# Reshaping a nanobody against a Kribbella recombinase protein

The target is a resolvase/invertase-type recombinase catalytic domain-containing protein from Kribbella.

Target sequence: MTSSELYGFLHEDAFTSARQADDARSRMAAFAERWDFRLTKVYAEVGGNASSAFEQLREAVNEHGVPVVVHSAAHLAPYGDVRTILNELEEPSGLPVMASEAY

Starting nanobody, numbered sequentially along the chain: QVQLQESGGGLVQAGGSLRLSCAASGSGFSSYIVGWYRQAPGKQRELVAVIVSTLTKYADSVKGRFTISRDNAKNTVYLQMDSLRPEDTAVYYCNAENKLDPRLDYWGQGTQVTVSS

Predicted complex (target, then binder):
Amino acid sequence: MTSSELYGFLHEDAFTSARQADDARSRMAAFAERWDFRLTKVYAEVGGNASSAFEQLREAVNEHGVPVVVHSAAHLAPYGDVRTILNELEEPSGLPVMASEAY
Amino acid sequence: QVQLQESGGGLVQAGGSLRLSCAASGSGFSSYIVGWYRQAPGKQRELVAVIVSTLTKYADSVKGRFTISRDNAKNTVYLQMDSLRPEDTAVYYCNAENKLDPRLDYWGQGTQVTVSS
């Protein structure tokens, strides 16, 4: 199967430990493997600058039309209304944003 | 909650065709990633085809022969299987996983497909 590209997004500073952040990344990879996506880039917010990785994700999605998996939809909340953000990320690819938190 | 019922399996000669159906009751499929899996005796369950929104994906072993599709009005996902081979013999399972909460993950009971030479 030729795998489709997938971008990941998470707030790394939302986790209380490096282990939890590593687990979240592993769950995102497991999601991609289960549905035969190729997870080509993970955009992670680190530290106090809350919009740098998200803005890069938004730009890349608009340019390349690659679908997105988030750790949780709650990780989008700092950037505005989550429903509006989901629609924005979904439009270029025509695919829904997906979540890997429970993997 | 979603309950899934597969149908359309059976015995077919090599080169033949079958169409599997996966009908959902309860909630519809619009919030779900839907996959067809198969499991042959003594083997691990493997993903055969996926549909999510407009995206369809196929295992290399079935690409060009199988087609996944969805009828939202009937709350049903199909797997059209053409040019069947004996190695396609397996129990086929429909799976629906919520795209935003993978804990909401449902399986049908499976339908047997047997391809004779």

Every structure and every effect on binding described here is a computer prediction, not a measurement.

## 1. Y58E

The CDR2 mutation Y58E is predicted to improve binding. Neither the nanobody's Tyr58 nor the glutamate replacing it keeps a steady contact with the target, so the contacts leave the gain unexplained. This variant becomes the working design.

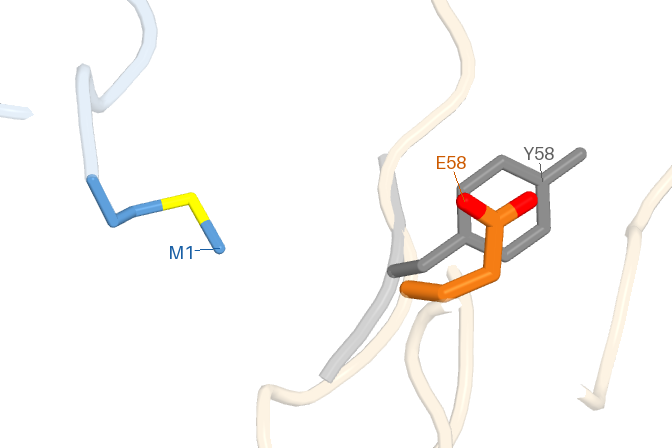
Y58E near the target's Met1, with the old side chain in gray, the new one in orange and target residues in blue. In every panel, a dashed line is a polar contact in that particular model; some don't hold up in repeat predictions, and the text doesn't count them.

## 2. E97I

E97I, in CDR3, is predicted to impair binding severely. The nanobody's Glu97 forms a salt bridge with the target's Arg34, and both hydrogen-bonds to and packs against the target's Trp35 and Tyr103. Isoleucine offers neither charge nor side-chain hydrogen bonds, which may be why the variant finds no reliable binding position. Glu97 stays.

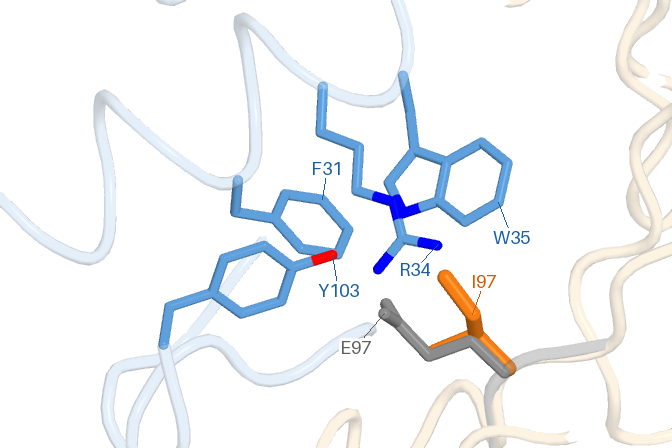
E97I laid onto the earlier design's pose, with target residues Phe31, Arg34, Trp35 and Tyr103.

## 3. V52L

Binding is predicted to diminish with V52L in CDR2. The nanobody's Val52 rests against the target's Pro96, and leucine keeps that contact while also reaching the target's Met98. Extra contact need not mean a better fit: the longer side chain may sit awkwardly in a space suited to valine. The mutation is dropped.

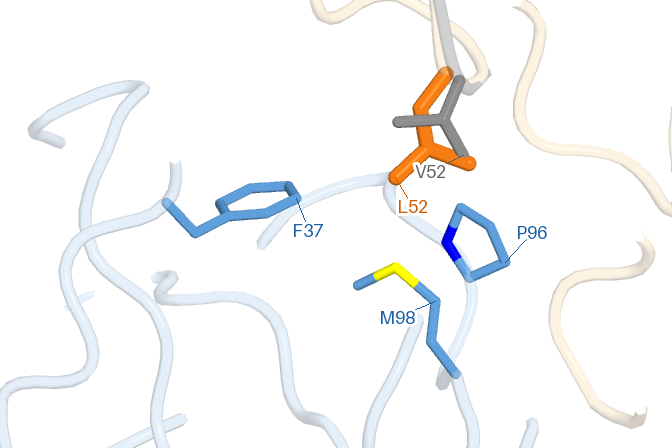
V52L with target residues Phe37, Pro96 and Met98.

## 4. K99Y

K99Y, in CDR3, is predicted to boost binding greatly. The nanobody's Lys99 lies against the target's Pro96 and makes a backbone-to-backbone hydrogen bond with the target's Ala99. Tyrosine preserves both and also packs against the target's Met98. An aromatic ring probably covers this nonpolar patch better than a flexible, charged chain does.

Nearby, the nanobody's Leu100 gains contact with the target's Val97, and its Lys57 hydrogen-bonds to the target's Ser4, while its Ser53 lets go of the target's Gly94 and Leu95. Tyr99 joins Glu58 in the working design.

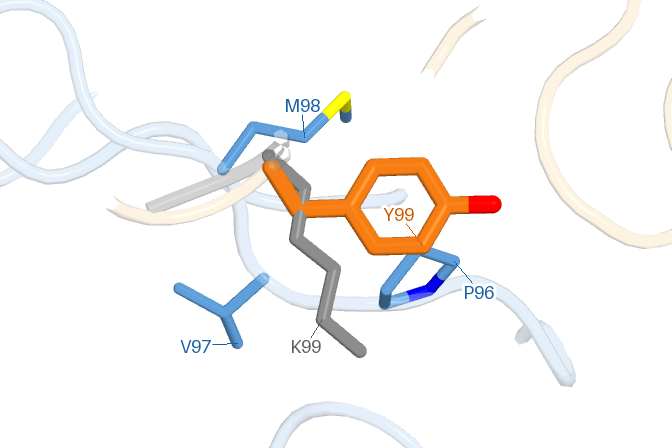
K99Y with target residues Pro96, Val97 and Met98.

## 5. G35N

The CDR1 mutation G35N is predicted to be strongly deleterious. The nanobody's Gly35 only grazes the target's Trp35, yet with asparagine there the complex has no dependable arrangement. Glycine's lack of a side chain may be what leaves room for the tryptophan ring, so even a position with little contact can matter. Gly35 is retained.

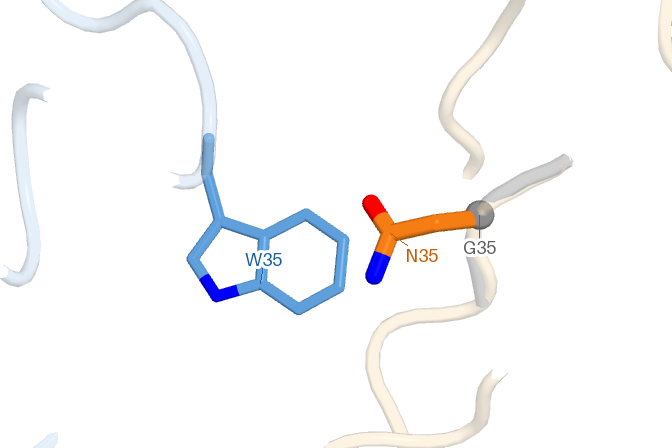
G35N laid onto the earlier design's pose, beside the target's Trp35.

## 6. R103T

R103T, in CDR3, is predicted to be neutral. The nanobody's Arg103 leans on the target's Ala102, which the shorter threonine hardly reaches. Neither that contact nor the positive charge appears to contribute much. With nothing gained, the working design keeps arginine.

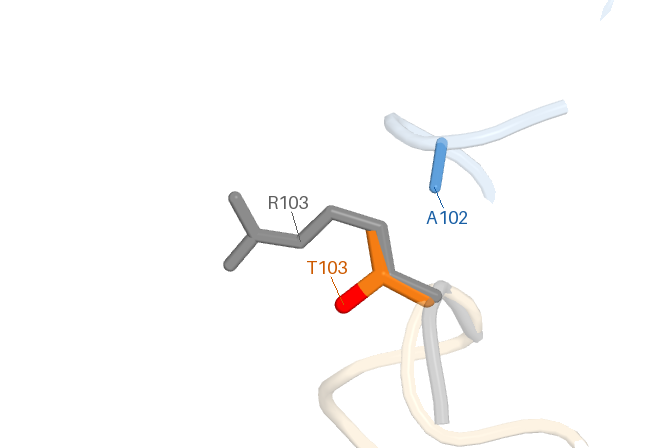
R103T beside the target's Ala102.

## 7. S53K

With S53K in CDR2, binding is predicted to stay about the same. The nanobody's Ser53 now packs against the target's Pro96, and lysine does so too while adding a salt bridge to the target's Glu90. However, the nanobody's Leu100 loses its hold on the target's Val97 and Met98. The changes may cancel, or the salt bridge may be worth little, as is common for exposed ones. The variant is not adopted.

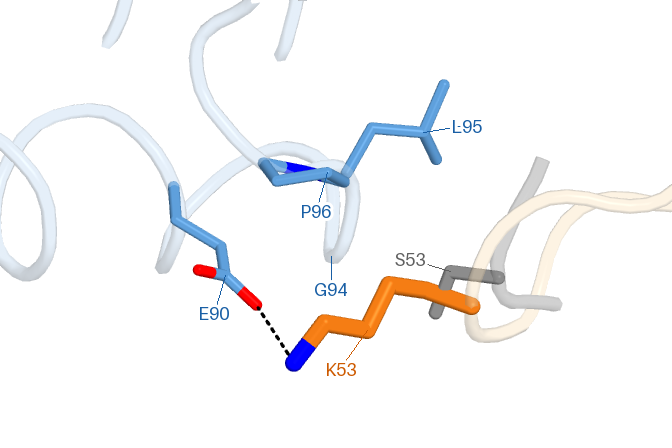
S53K with target residues Glu90, Gly94, Leu95 and Pro96.

## 8. A59V

The CDR2 mutation A59V is predicted to leave binding essentially unchanged. Alanine brushes the target's Met1, whereas valine brushes the target's Asp36. The nanobody's Lys57 gains packing against Asp36, while its Asp60 loses both packing and a hydrogen bond with Met1. This edge of the interface seems able to rearrange at little cost. Ala59 remains.

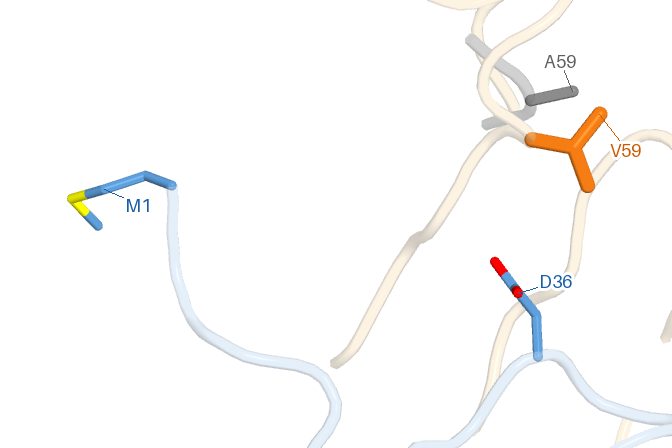
A59V with target residues Met1 and Asp36.

## 9. E97Y

For E97Y, binding is predicted to diminish sharply. Glutamate's links from CDR3 to the target's Arg34, Trp35 and Tyr103 give way to a complex with no trustworthy geometry. Tyrosine can form hydrogen bonds, but it is bulky and uncharged. Like the isoleucine variant, this suggests that the site favors a carboxylate over a larger nonpolar surface. The working design is unchanged.

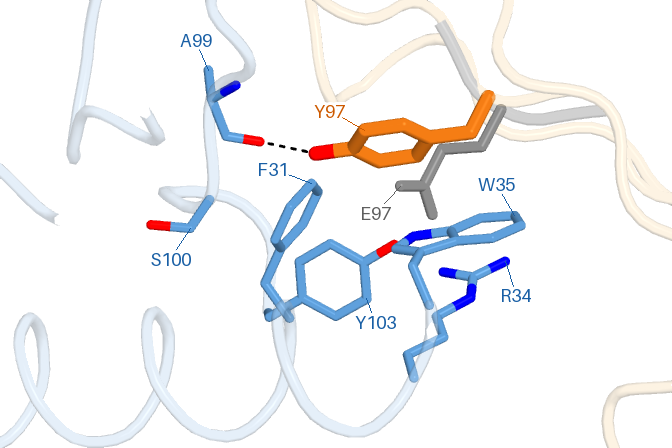
E97Y with target residues including Phe31, Arg34, Trp35 and Tyr103.

## 10. V50A

V50A, in CDR2, is predicted to impair binding greatly. The nanobody's Val50 presses against the target's Trp35, while alanine scarcely meets the ring. The nanobody's Ile33 and Val52 also lose contact with the target's Phe31 and Pro96, respectively, and its Lys57 trades a hydrogen bond to the target's Ser4 for a salt bridge with the target's Asp36. Removing two methyl groups seems to loosen the wider nonpolar core. Valine stays.

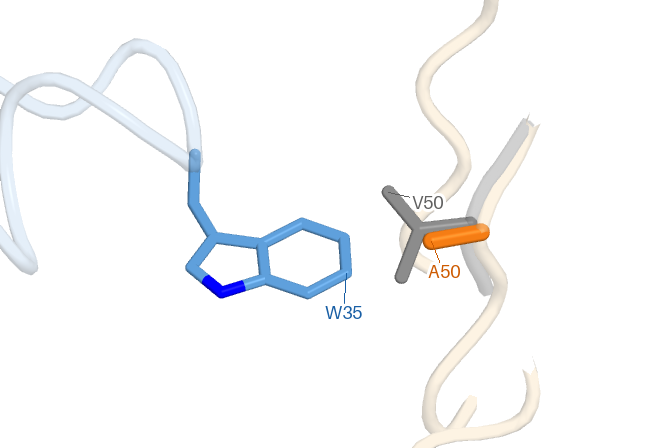
V50A beside the target's Trp35, with the old binder laid onto the new pose.

## 11. V52T

A large loss of binding is predicted for V52T. In the working design, Val52 of CDR2 nestles against the target's Phe37 and Pro96, but the threonine variant settles into no convincing position. Threonine has nearly valine's shape, so the likely problem is a hydroxyl group in nonpolar surroundings. Together with V52L, this points to a site sensitive to both size and polarity. Val52 is kept.

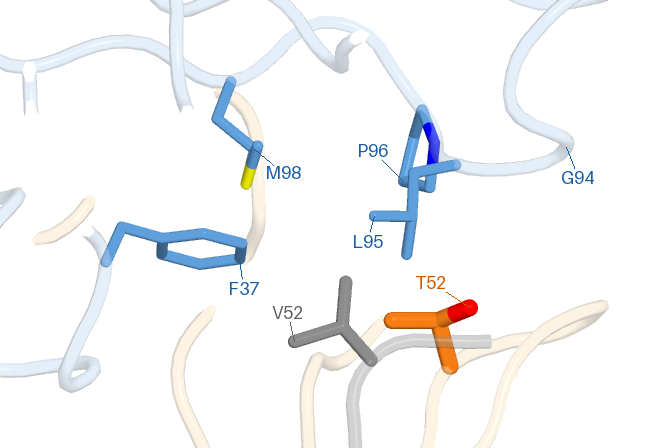
V52T with target residues including Phe37, Pro96 and Met98.

## 12. E97T

E97T is predicted to be deleterious. Threonine makes only glancing contact with the target's Arg34, Trp35 and Tyr103, without glutamate's salt bridge or hydrogen bonds. The nanobody's Lys57 and Arg103 also release the target's Ser4 and Ala102, respectively. A small polar residue appears easier to accommodate here than isoleucine or tyrosine, but it lacks glutamate's reach and charge. Glu97 is retained.

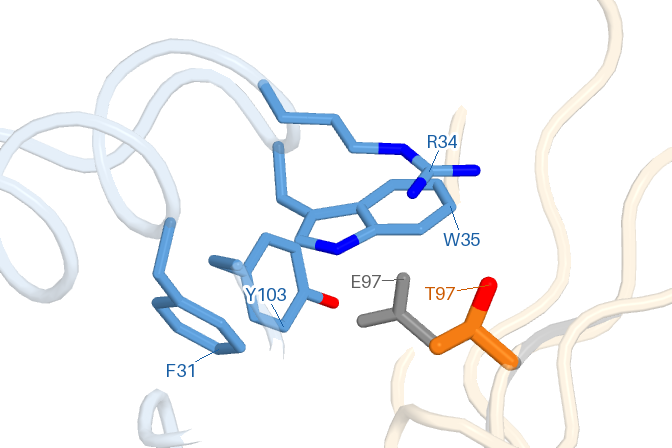
E97T with target residues Phe31, Arg34, Trp35 and Tyr103.

## 13. V50T

V50T is predicted to diminish binding. Threonine packs against the target's Trp35 as valine does, which may explain why it costs less than alanine, but its hydroxyl is probably a poorer partner for the ring. The nanobody's Ser53 regains its hydrogen bond to the backbone of the target's Gly94, while its Lys57, Asp60 and Leu100 lose interactions with the target's Ser4, Met1 and Val97, respectively. The mutation is set aside.

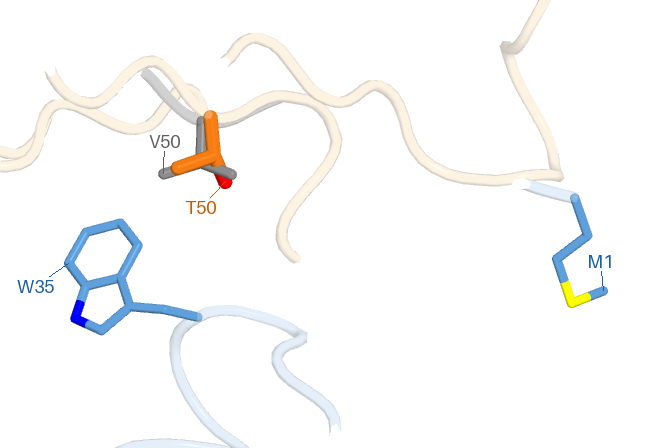
V50T with target residues Met1 and Trp35.

## 14. N95W

The CDR3 mutation N95W is predicted to impair binding heavily. The nanobody's Asn95 hydrogen-bonds to the target's Arg34, whereas the tryptophan variant cannot be placed on the target with any certainty. A broad, rigid ring may not fit beside the target's Arg34 and Trp35. The working design keeps Asn95.

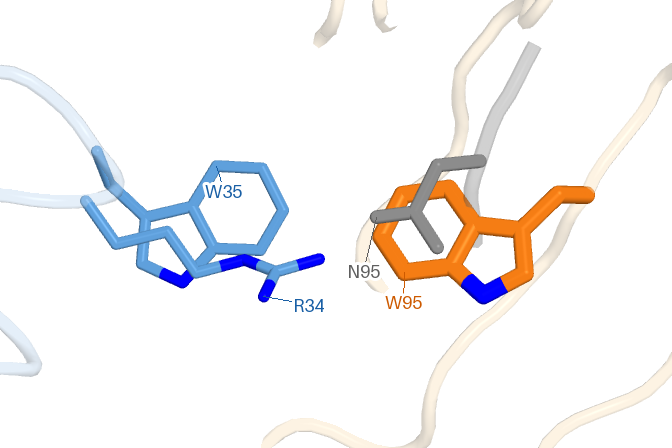
N95W with target residues Arg34 and Trp35.

## 15. L55R

Binding is predicted to diminish when L55R is introduced into CDR2. The nanobody's Leu55 packs against the target's Phe37 and Leu95. Arginine keeps the Leu95 contact but leaves Phe37, and hydrogen-bonds to the backbone of the target's Ser3. Among other shifts, the nanobody's Lys57 loses hydrogen bonds to the target's Ser4 and Trp35 backbone. The new polar contact apparently does not repay what is lost, and Leu55 stays.

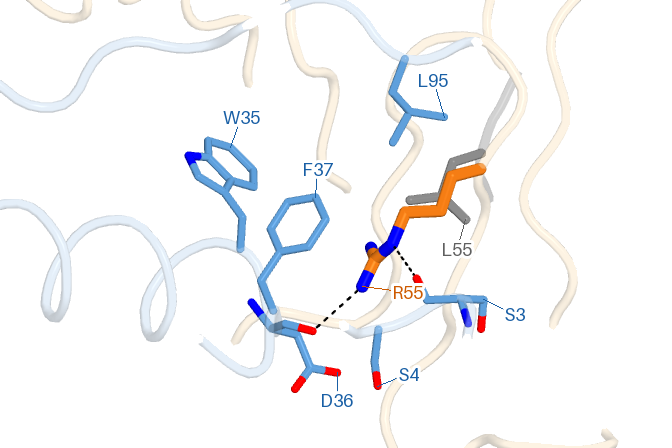
L55R with target residues including Ser3, Ser4, Phe37 and Leu95.

## 16. L100V

L100V, in CDR3, is predicted to be deleterious. The nanobody's Leu100 lies against the target's Val97 and Met98, while valine merely skims the target's Ala99. The nanobody's Pro102 also loses contact with that alanine, although its Ser53 gains a hydrogen bond to the target's Gly94 backbone. Both side chains are nonpolar, so leucine's extra length is probably what counts. It is retained.

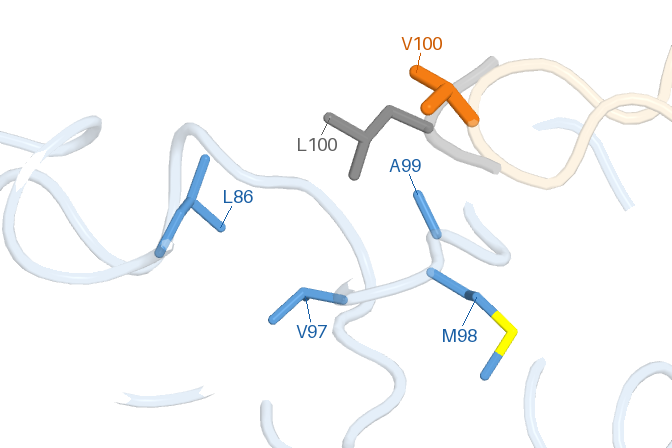
L100V with target residues Leu86, Val97, Met98 and Ala99.

## 17. N95R

N95R is predicted to be beneficial. Arginine gives up asparagine's hydrogen bond to the target's Arg34 and brings a like charge close to it, but it also packs against the target's Trp35. Its flat guanidinium group, carried on a flexible chain, may fit against the ring well enough to outweigh the repulsion.

The surroundings adjust too. The nanobody's Tyr37 hydrogen-bonds to the backbone of Arg34, and its Pro102 reaches the target's Ser100. Its Glu97 gains the target's Phe31 while leaving the target's Tyr103, and its Lys57 loses the hydrogen bond to the target's Ser4. Arg95 enters the working design.

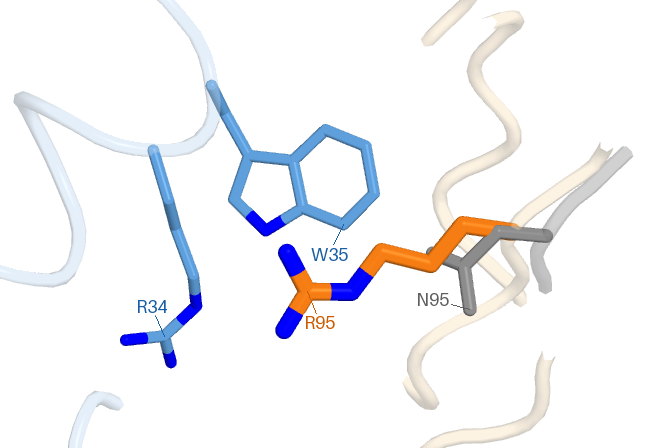
N95R with target residues Arg34 and Trp35.

## 18. D101N

D101N, in CDR3, is predicted to have no appreciable effect on binding. Aspartate and asparagine alike only brush the target's Ala102, so the negative charge seems unimportant at this peripheral position. The working design keeps Asp101.

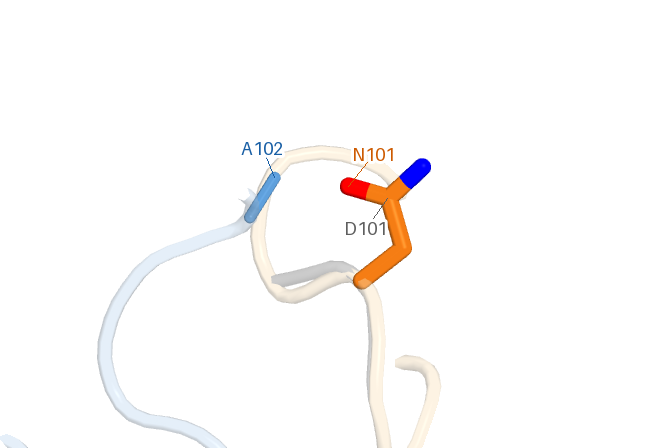
D101N beside the target's Ala102.

## 19. R95K

R95K is predicted to diminish binding greatly. Lysine keeps a positive charge near the target's Arg34 but loses arginine's packing against the target's Trp35. The contacts that the nanobody's Tyr37, Glu97 and Pro102 gained with N95R disappear, although Glu97 recovers the target's Tyr103. Arginine's advantage therefore seems to lie in its shape and reach, with lysine suffering the repulsion without the compensation. Arg95 stays.

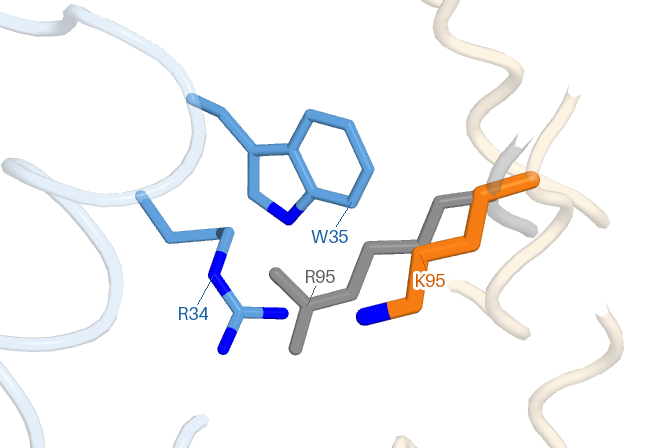
R95K with target residues Arg34 and Trp35.

## What the predictions favor

The best design carries Y58E, K99Y and N95R. Its interface is modelled with confidence, and it is predicted to bind far better than the starting nanobody.

Final sequence: QVQLQESGGGLVQAGGSLRLSCAASGSGFSSYIVGWYRQAPGKQRELVAVIVSTLTKEADSVKGRFTISRDNAKNTVYLQMDSLRPEDTAVYYCRAENYLDPRLDYWGQGTQVTVSS

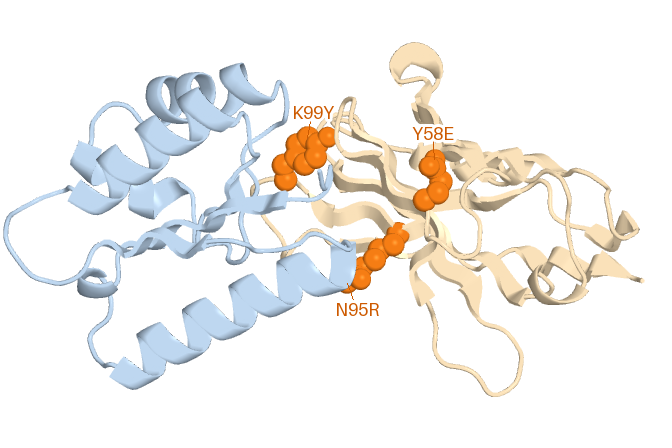
The whole final complex, with the target in pale blue, the nanobody in pale orange and side chains that differ from the start as orange spheres.

The predictions favor a close fit around the target's Trp35. The nanobody surrounds it with Ile33, Tyr37, Leu47, Val50, Arg95 and Glu97, while Gly35 appears to leave it room. Position 50 prefers valine to smaller or more polar residues. Position 97 prefers glutamate, which pairs with the target's Arg34, and position 95 prefers arginine to asparagine, lysine or tryptophan.

The target's Phe37, Leu95, Pro96 and Met98 call for nonpolar or aromatic partners of the right size: in the nanobody, valine at 52, leucine at 55 and 100, and tyrosine at 99. Glutamate is also favored at 58, though the contacts do not show why, and the mutations tried at 53, 59, 101 and 103 make little predicted difference.

The predictions argue against replacing the nanobody's Glu97, crowding its Gly35, or changing the size or polarity of its valines and leucines at these sites. They also caution against valuing a new salt bridge or hydrogen bond when it comes at the expense of nonpolar packing.